# Editing a nanobody against a glycine cleavage H protein

The target is the glycine cleavage system H protein from Crossiella, or possibly one domain of it. The site combines a patch of hydrophobic side chains with several acidic residues, spread over strands and loops.

Target sequence: MAVKDLYQELADVPDKFDYTADHAWIEFGEDTVKLGLTAPASRCLGTVRYLSLPPRGARLEAGERCGLIASIRLCSDLFAPVSGEVVEVNTEVLDDPSLLLCSNDSDVSWLVKVRLTAWPEHVLTPEEYRECVGSAFPSHAKD

Starting nanobody (VHH): DVQLQASGGGSVQAGGSLRLSCVASQNISRFNYMGWYRQVPGSQRERVALIFGSLALYAGSVEGRFTISRDNAKNSIYLQMNNLKPEDSAVYYCRALGEGDYWGQGTQVTVSS

Folding the sequences together gives this model.
Amino acid sequence: MAVKDLYQELADVPDKFDYTADHAWIEFGEDTVKLGLTAPASRCLGTVRYLSLPPRGARLEAGERCGLIASIRLCSDLFAPVSGEVVEVNTEVLDDPSLLLCSNDSDVSWLVKVRLTAWPEHVLTPEEYRECVGSAFPSHAKD
Amino acid sequence: DVQLQASGGGSVQAGGSLRLSCVASQNISRFNYMGWYRQVPGSQRERVALIFGSLALYAGSVEGRFTISRDNAKNSIYLQMNNLKPEDSAVYYCRALGEGDYWGQGTQVTVSS
Repeated sequence: MAVKDLYQELADVPDKFDYTADHAWIEFGEDTVKLGLTAPASRCLGTVRYLSLPPRGARLEAGERCGLIASIRLCSDLFAPVSGEVVEVNTEVLDDPSLLLCSNDSDVSWLVKVRLTAWPEHVLTPEEYRECVGSAFPSHAKD
Repeated sequence: DVQLQASGGGSVQAGGSLRLSCVASQNISRFNYMGWYRQVPGSQRERVALIFGSLALYAGSVEGRFTISRDNAKNSIYLQMNNLKPEDSAVYYCRALGEGDYWGQGTQVTVSS
């Protein structure tokens, strides 16, 4: 019960990414960042049916709408986690959104690669993101 | 496992300069992201500077005064802090992110008016 939910939260937040409060993960590469959806976001969505991503060359402004995701449970806008230029789009995920089930495998489930143009505001460390997710479900409980 | 050791803090008068160093126990060329953070007691830790690849970015409060750099041969990153102000007083932490999230133990910077 509460143990199951706690175990899932601890497994969902790898120490290899930074994060946003909107449930994106950020993986820093050599000159670009990869962006993807966290395991909590993927779990909330369930089966994704449709995914619209910004194309190569698009300019992103952090906090602005940049895409759309629709599942059998809900339809939601995607908001840019960072400001920058899209340099690559994962066409495999566009063709097969079920790859988002591998949410923390950044080689499989990444959405776009972005060259940053501005200081990345509102970025959380793994520990800060665990606190963010934990306070949404303050089951601490436990003990 | 990676150990980071931050040093170079101290006391300085406003307008002065300090250079912080962070030495890694392993080859830093394997980390794409390295950065400096600072924290004042009672406040949240604040990002100050980051470097990945050839890109260095700075928080607005320090842009133009602070410079982050890396020296892979010495397994070190640095923060050159010029024109220091009392509001720059904090504990400064270095960070490396990659295979894990690694933090130094911090070095105190105190700027007197």

All structures and effects on binding described here are computed predictions, not laboratory measurements. Numbering is sequential along each chain and follows no antibody scheme.

At the start, the binder's CDR1 lies against target F28, while CDR2 spreads from there to target L116, W119 and P120. CDR3 meets target D15, K16 and D18, and the framework residues R47 and W103 also reach the target. Every edit is made in the binder, on the best design so far, called the working design.

## The CDR2 turn and the salt bridge to target D18

The first design is L55I+R95K. Binder L55 only grazes target L116, while R95 in CDR3 forms a salt bridge with target D18. Predicted binding is far weaker, and the pair is dropped. The binder cannot be placed with confidence. Lysine keeps the charge but lacks arginine's reach and forked hydrogen-bonding group, which may matter, although either edit could be responsible.

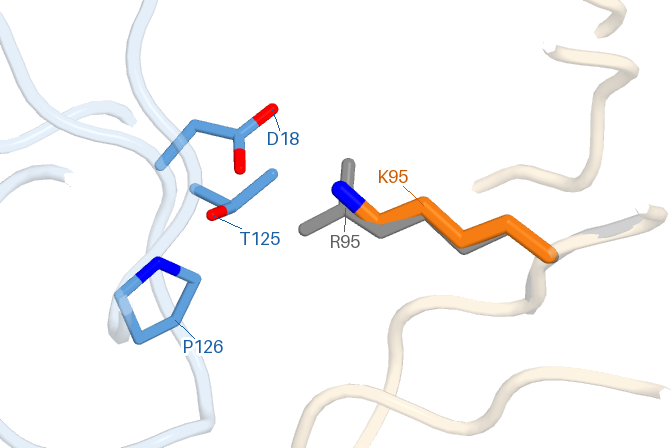
R95K laid onto the earlier pose near target D18, T125 and P126, with the old side chain gray, the new one orange and target residues blue. Each close-up shows one of several predicted models, with close polar atoms joined by dashes; the text follows the consensus of the predictions, so the two can differ.

L55V shortens the same CDR2 leucine that grazes target L116. It ranks better and becomes the working design. V55 packs against target D31, while binder G53 loses its backbone hydrogen bond with target E30 and binder L97 leaves target F28. The smaller side chain may let the turn settle more comfortably beside the target loop.

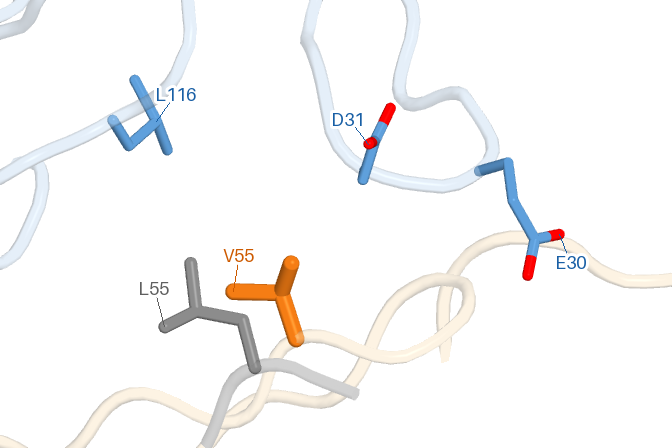
L55V with target E30, D31 and L116.

## The surface around target W119

L50P replaces a CDR2 leucine that rests on target W119 and P120. The edit is predicted to weaken binding, so L50 stays. Proline reaches only W119; binder R47 loses its hydrogen bond to the target P120 backbone, and binder A59 leaves W119. New contacts from binder Y33 to target W119 and binder L97 to target F28 do not compensate. Leucine probably covers this nonpolar surface more fully, and proline may also distort the backbone.

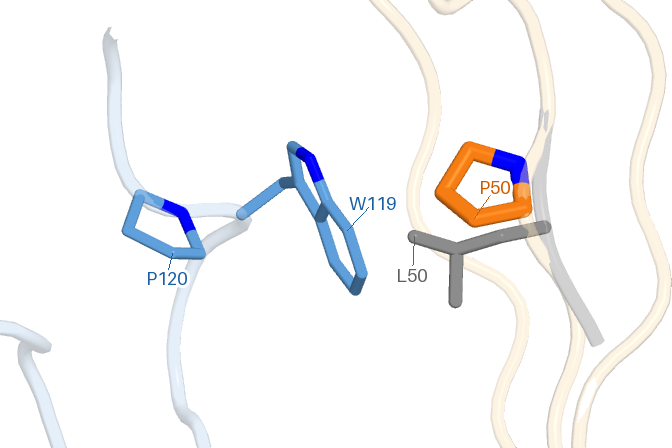
L50P beside target W119 and P120.

In L57Y+G98E, the old leucine packs against target L116 and W119, and the CDR3 glycine just brushes target D15 and K16. This design ranks far worse and is set aside. Y57 touches target A118 and W119 but not L116, and E98 hardly meets target K16. Binder V55 and A59 lose their packing, though L97 gains target D18 and F28. A rigid ring may fit poorly, or glutamate may be unwelcome near target D15; the two effects cannot be separated.

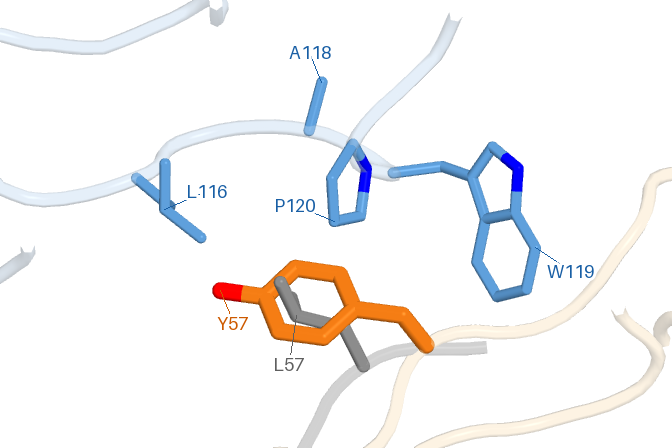
L57Y among target L116, A118, W119 and P120.

## CDR3 and the loop around target D15

G100L adds a side chain where the binder's glycine makes only glancing contact with target D15. Predicted binding is much weaker, and the glycine is kept. L100 packs against D15, but other contacts rearrange. Binder R47 gives up a salt bridge to target D18 and packing on V123, gaining contacts with target E121 and the W119 backbone. Binder Y33 bonds to target D18, and binder L50 leaves target P120. The added bulk seems to shift the binder at the expense of better interactions.

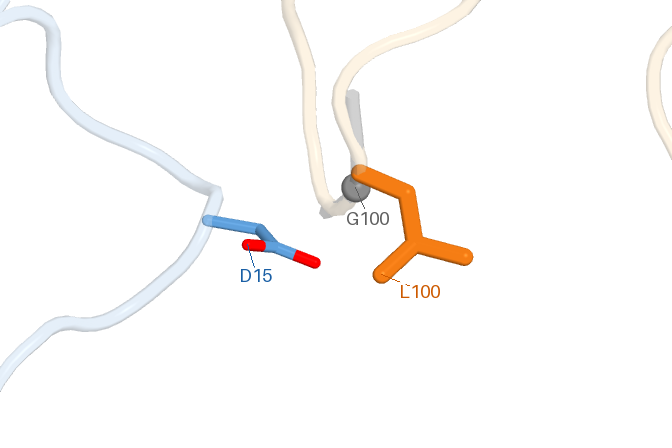
G100L next to target D15.

L97Y puts an aromatic ring in place of a leucine lying against target K16 and F17. It is predicted to impair binding severely and is not retained. No reliable pose emerges, so the contacts offer no explanation, but tyrosine may be too large for this spot.

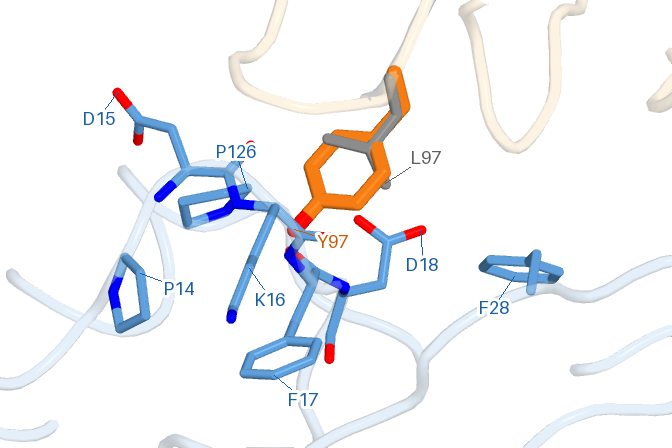
L97Y laid onto the earlier pose, with target residues including K16, F17, D18 and F28.

S54R+L97Y combines that edit with one at binder S54, whose backbone hydrogen-bonds to that of target E30. The pair ranks far worse than the working design, which stays unchanged. R54 keeps the backbone bond and adds a salt bridge to target D31. Y97 now sits against target D18, V123 and T125, bonding to the T125 backbone. Meanwhile, binder R47 loses its polar links to target D18 and P120, and binder F52 leaves target D31. Tyrosine apparently finds room only by disturbing the existing interface, and the new salt bridge does not rescue it.

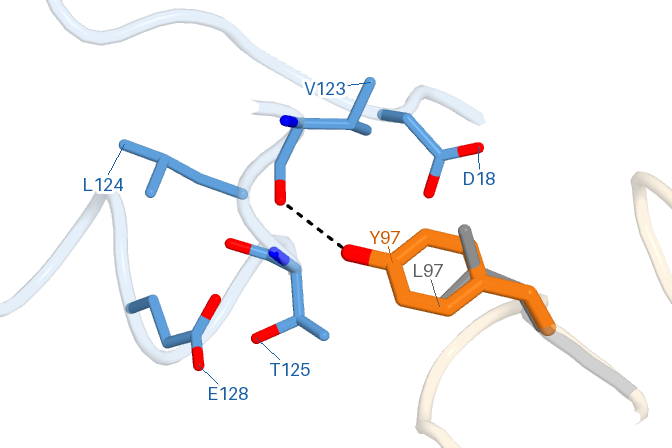
L97Y with the old binder laid onto the new pose, near target D18, V123 and T125.

## CDR2 along target L116 to P120

L50T+G100L changes the leucine covering target W119 and P120 together with the glycine at the edge of target D15. Predicted binding is far weaker, and neither edit is kept. The complex is too uncertain to read. Since G100L alone already ranks far worse, this says little about threonine at position 50.

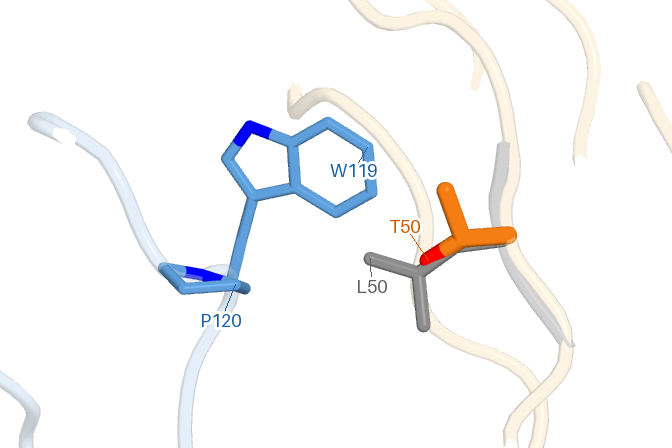
L50T laid onto the earlier pose beside target W119 and P120.

L57M+A59K alters two CDR2 residues that touch target W119, with L57 also meeting target L116. The pair is predicted to strengthen binding and joins L55V in the working design. M57 lies along target L116, A118, W119 and P120, and K59 maintains the contact with W119. Binder L97 regains target F28, while binder R47 leaves target V123. Flexible methionine plausibly follows this surface more closely, and lysine can lay its aliphatic stem against tryptophan, but neither edit can be credited alone.

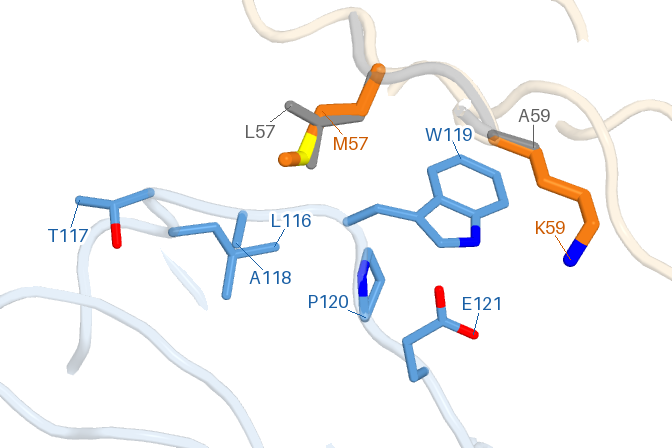
L57M+A59K along the target stretch from L116 to E121.

Y33W+M57N enlarges the CDR1 ring that touches target F28 and replaces the methionine spanning target L116 to P120. The design ranks far worse and is discarded. It has no dependable pose. Short, polar asparagine may forfeit the nonpolar packing, or tryptophan may crowd its neighbors.

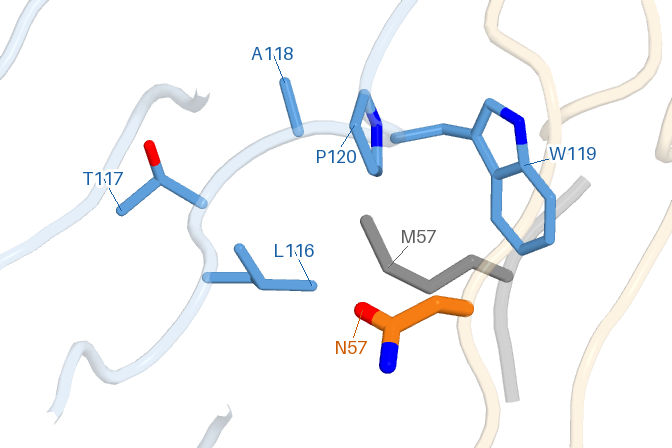
M57N with target L116, A118, W119 and P120.

Next comes L50N+G53A, at the leucine on target W119 and P120 and a glycine that skims target G29 and E30. These edits are predicted to weaken binding greatly, so both are dropped. The binder's placement is again uncertain. A polar amide is probably a poor partner for the target's rings, and alanine could strain the CDR2 turn, but neither cause is isolated.

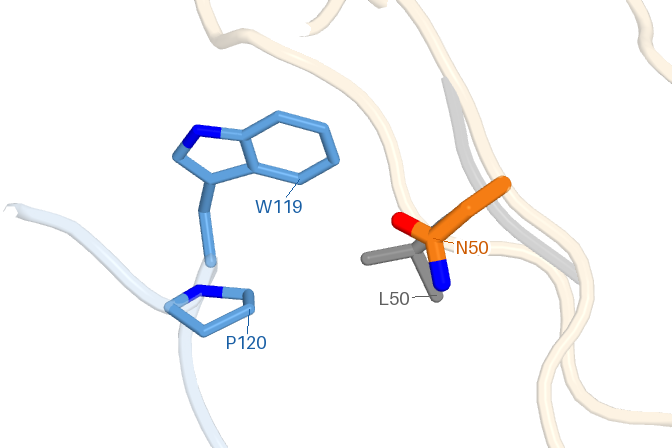
L50N laid onto the earlier pose against target W119 and P120.

## The charged contact at target D18

R95Q removes the charge from a binder residue that pairs with target D18 and packs against T125. Predicted binding is much weaker, and arginine stays. Q95 loses the salt bridge and scarcely reaches T125. Binder Y33 and Y37 pick up contacts with target D18 and T125 respectively, but binder N32 and R47 lose hydrogen bonds to the target backbone, and binder F52 leaves target T32. This single edit suggests that the arginine helps hold the wider interface in position.

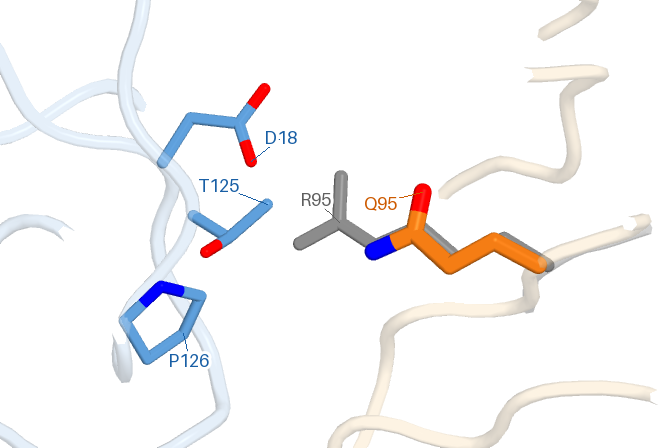
R95Q near target D18, T125 and P126.

## CDR2 against target F28 to V33

F52Y adds a hydroxyl to the binder ring nestled among target F28, D31, T32, V33 and L116. Predicted binding is about the same, and the working design keeps F52. Tyrosine touches the same residues, suggesting that the ring does the work and the hydroxyl is merely tolerated.

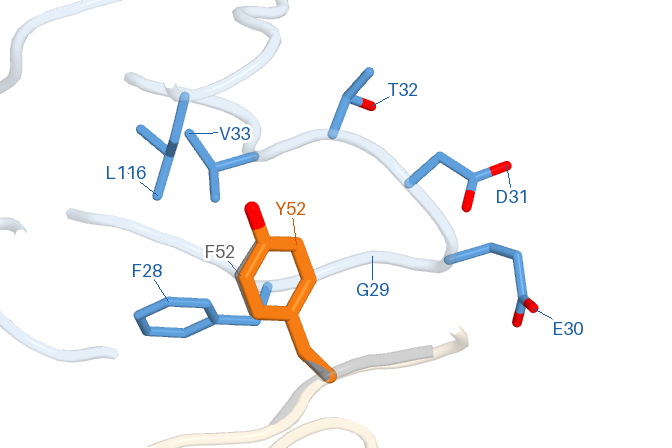
F52Y among target F28, D31, T32, V33 and L116.

G53P edits the neighboring glycine, which lightly touches target G29 and E30. It ranks far worse and is not carried forward. Binder P53 and F52 now pack against target E30, and binder R47 regains target V123. However, F52 loses target V33 and binder M57 loses target P120. The turn probably needs glycine's small size or backbone freedom to seat these side chains.

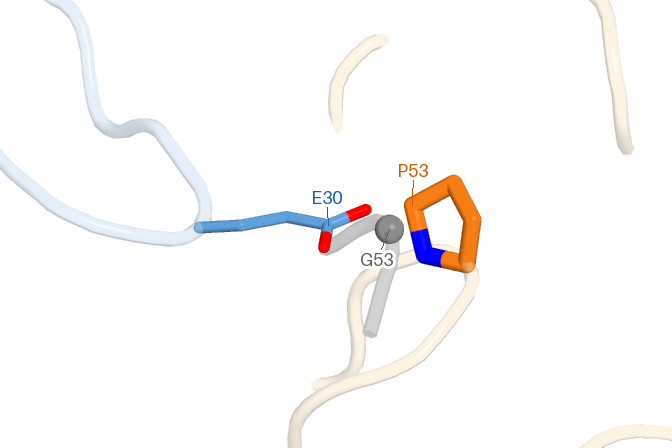
G53P beside target E30, with the old binder laid onto the new pose.

L50E+G53L puts a charge at the leucine facing target W119 and P120, and a branched side chain at the glycine near target G29 and E30. The pair is predicted to impair binding sharply and is rejected. No trustworthy pose is available. Burying a carboxylate and crowding the turn are both plausible costs, consistent with the other edits at these positions.

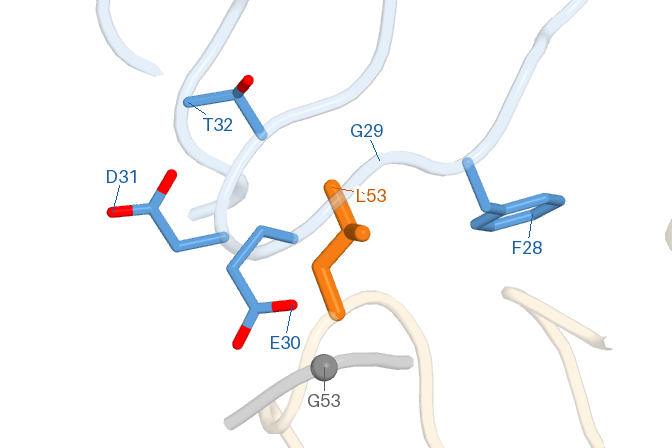
G53L laid onto the earlier pose along target F28 to T32.

F52L+Y58F changes the ring seated among target F28, D31, T32, V33 and L116, along with a tyrosine that hardly reaches target W119. Predicted binding is far weaker, leaving the working design as it is. L52 retains only target F28, and F58 remains marginal. Binder S54, V55 and M57 lose contacts with target E30, D31 and P120 respectively, though binder N32 gains target G29. Loss of the ring at position 52 is the likelier cause, but it is not tested alone.

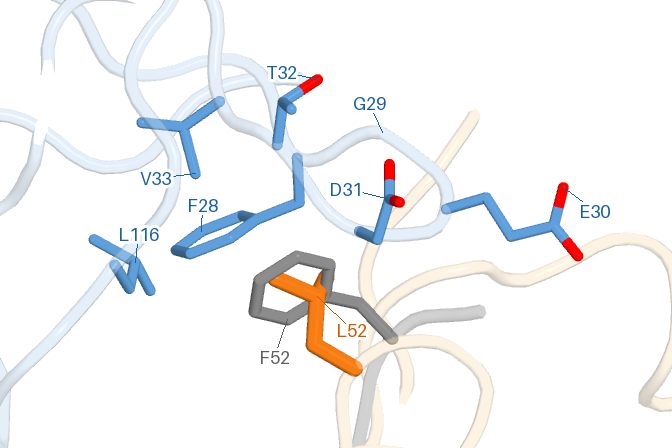
F52L with target F28, D31, T32, V33 and L116.

## The whole interface

The best design is L55V+L57M+A59K. It ranks far better than the start, and its interface is predicted with confidence.

Final sequence: DVQLQASGGGSVQAGGSLRLSCVASQNISRFNYMGWYRQVPGSQRERVALIFGSVAMYKGSVEGRFTISRDNAKNSIYLQMNNLKPEDSAVYYCRALGEGDYWGQGTQVTVSS

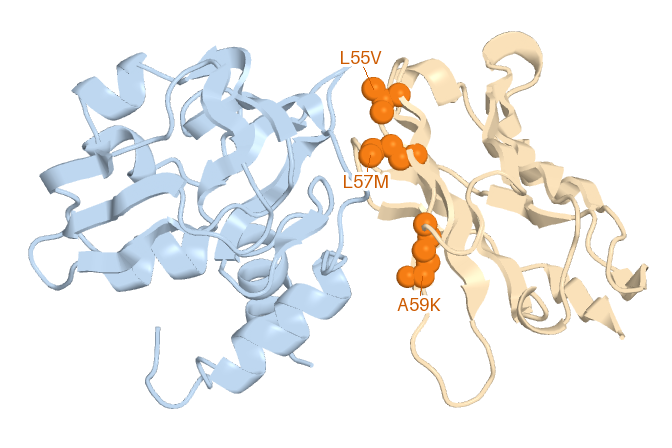
The final complex, with the target pale blue, the binder pale orange and the side chains that differ from the start as orange spheres.

The predictions favor a binder whose CDR2 fits closely over the target's hydrophobic patch. That means an aromatic ring at binder position 52, either phenylalanine or tyrosine, against target F28, V33 and L116, and leucine at 50 over target W119 and P120. They also favor compact valine at 55 beside target D31, and methionine at 57 with lysine at 59, supported only as a pair, around target W119.

At the acidic end, the preferred arrangement has binder R95 and R47 both paired with target D18, although R47 itself is never edited. Leucine suits binder position 97, against target K16, F17 and F28, and glycine remains the choice at 53 and 100.

The predictions argue against removing the charge at binder position 95, placing proline at 50 or 53, and adding bulk at 97 or 100. Polar residues at 50 also look unfavorable, though that evidence comes only from paired edits. Against this target, new contacts are favored when the central packing and the salt bridges to target D18 stay in place.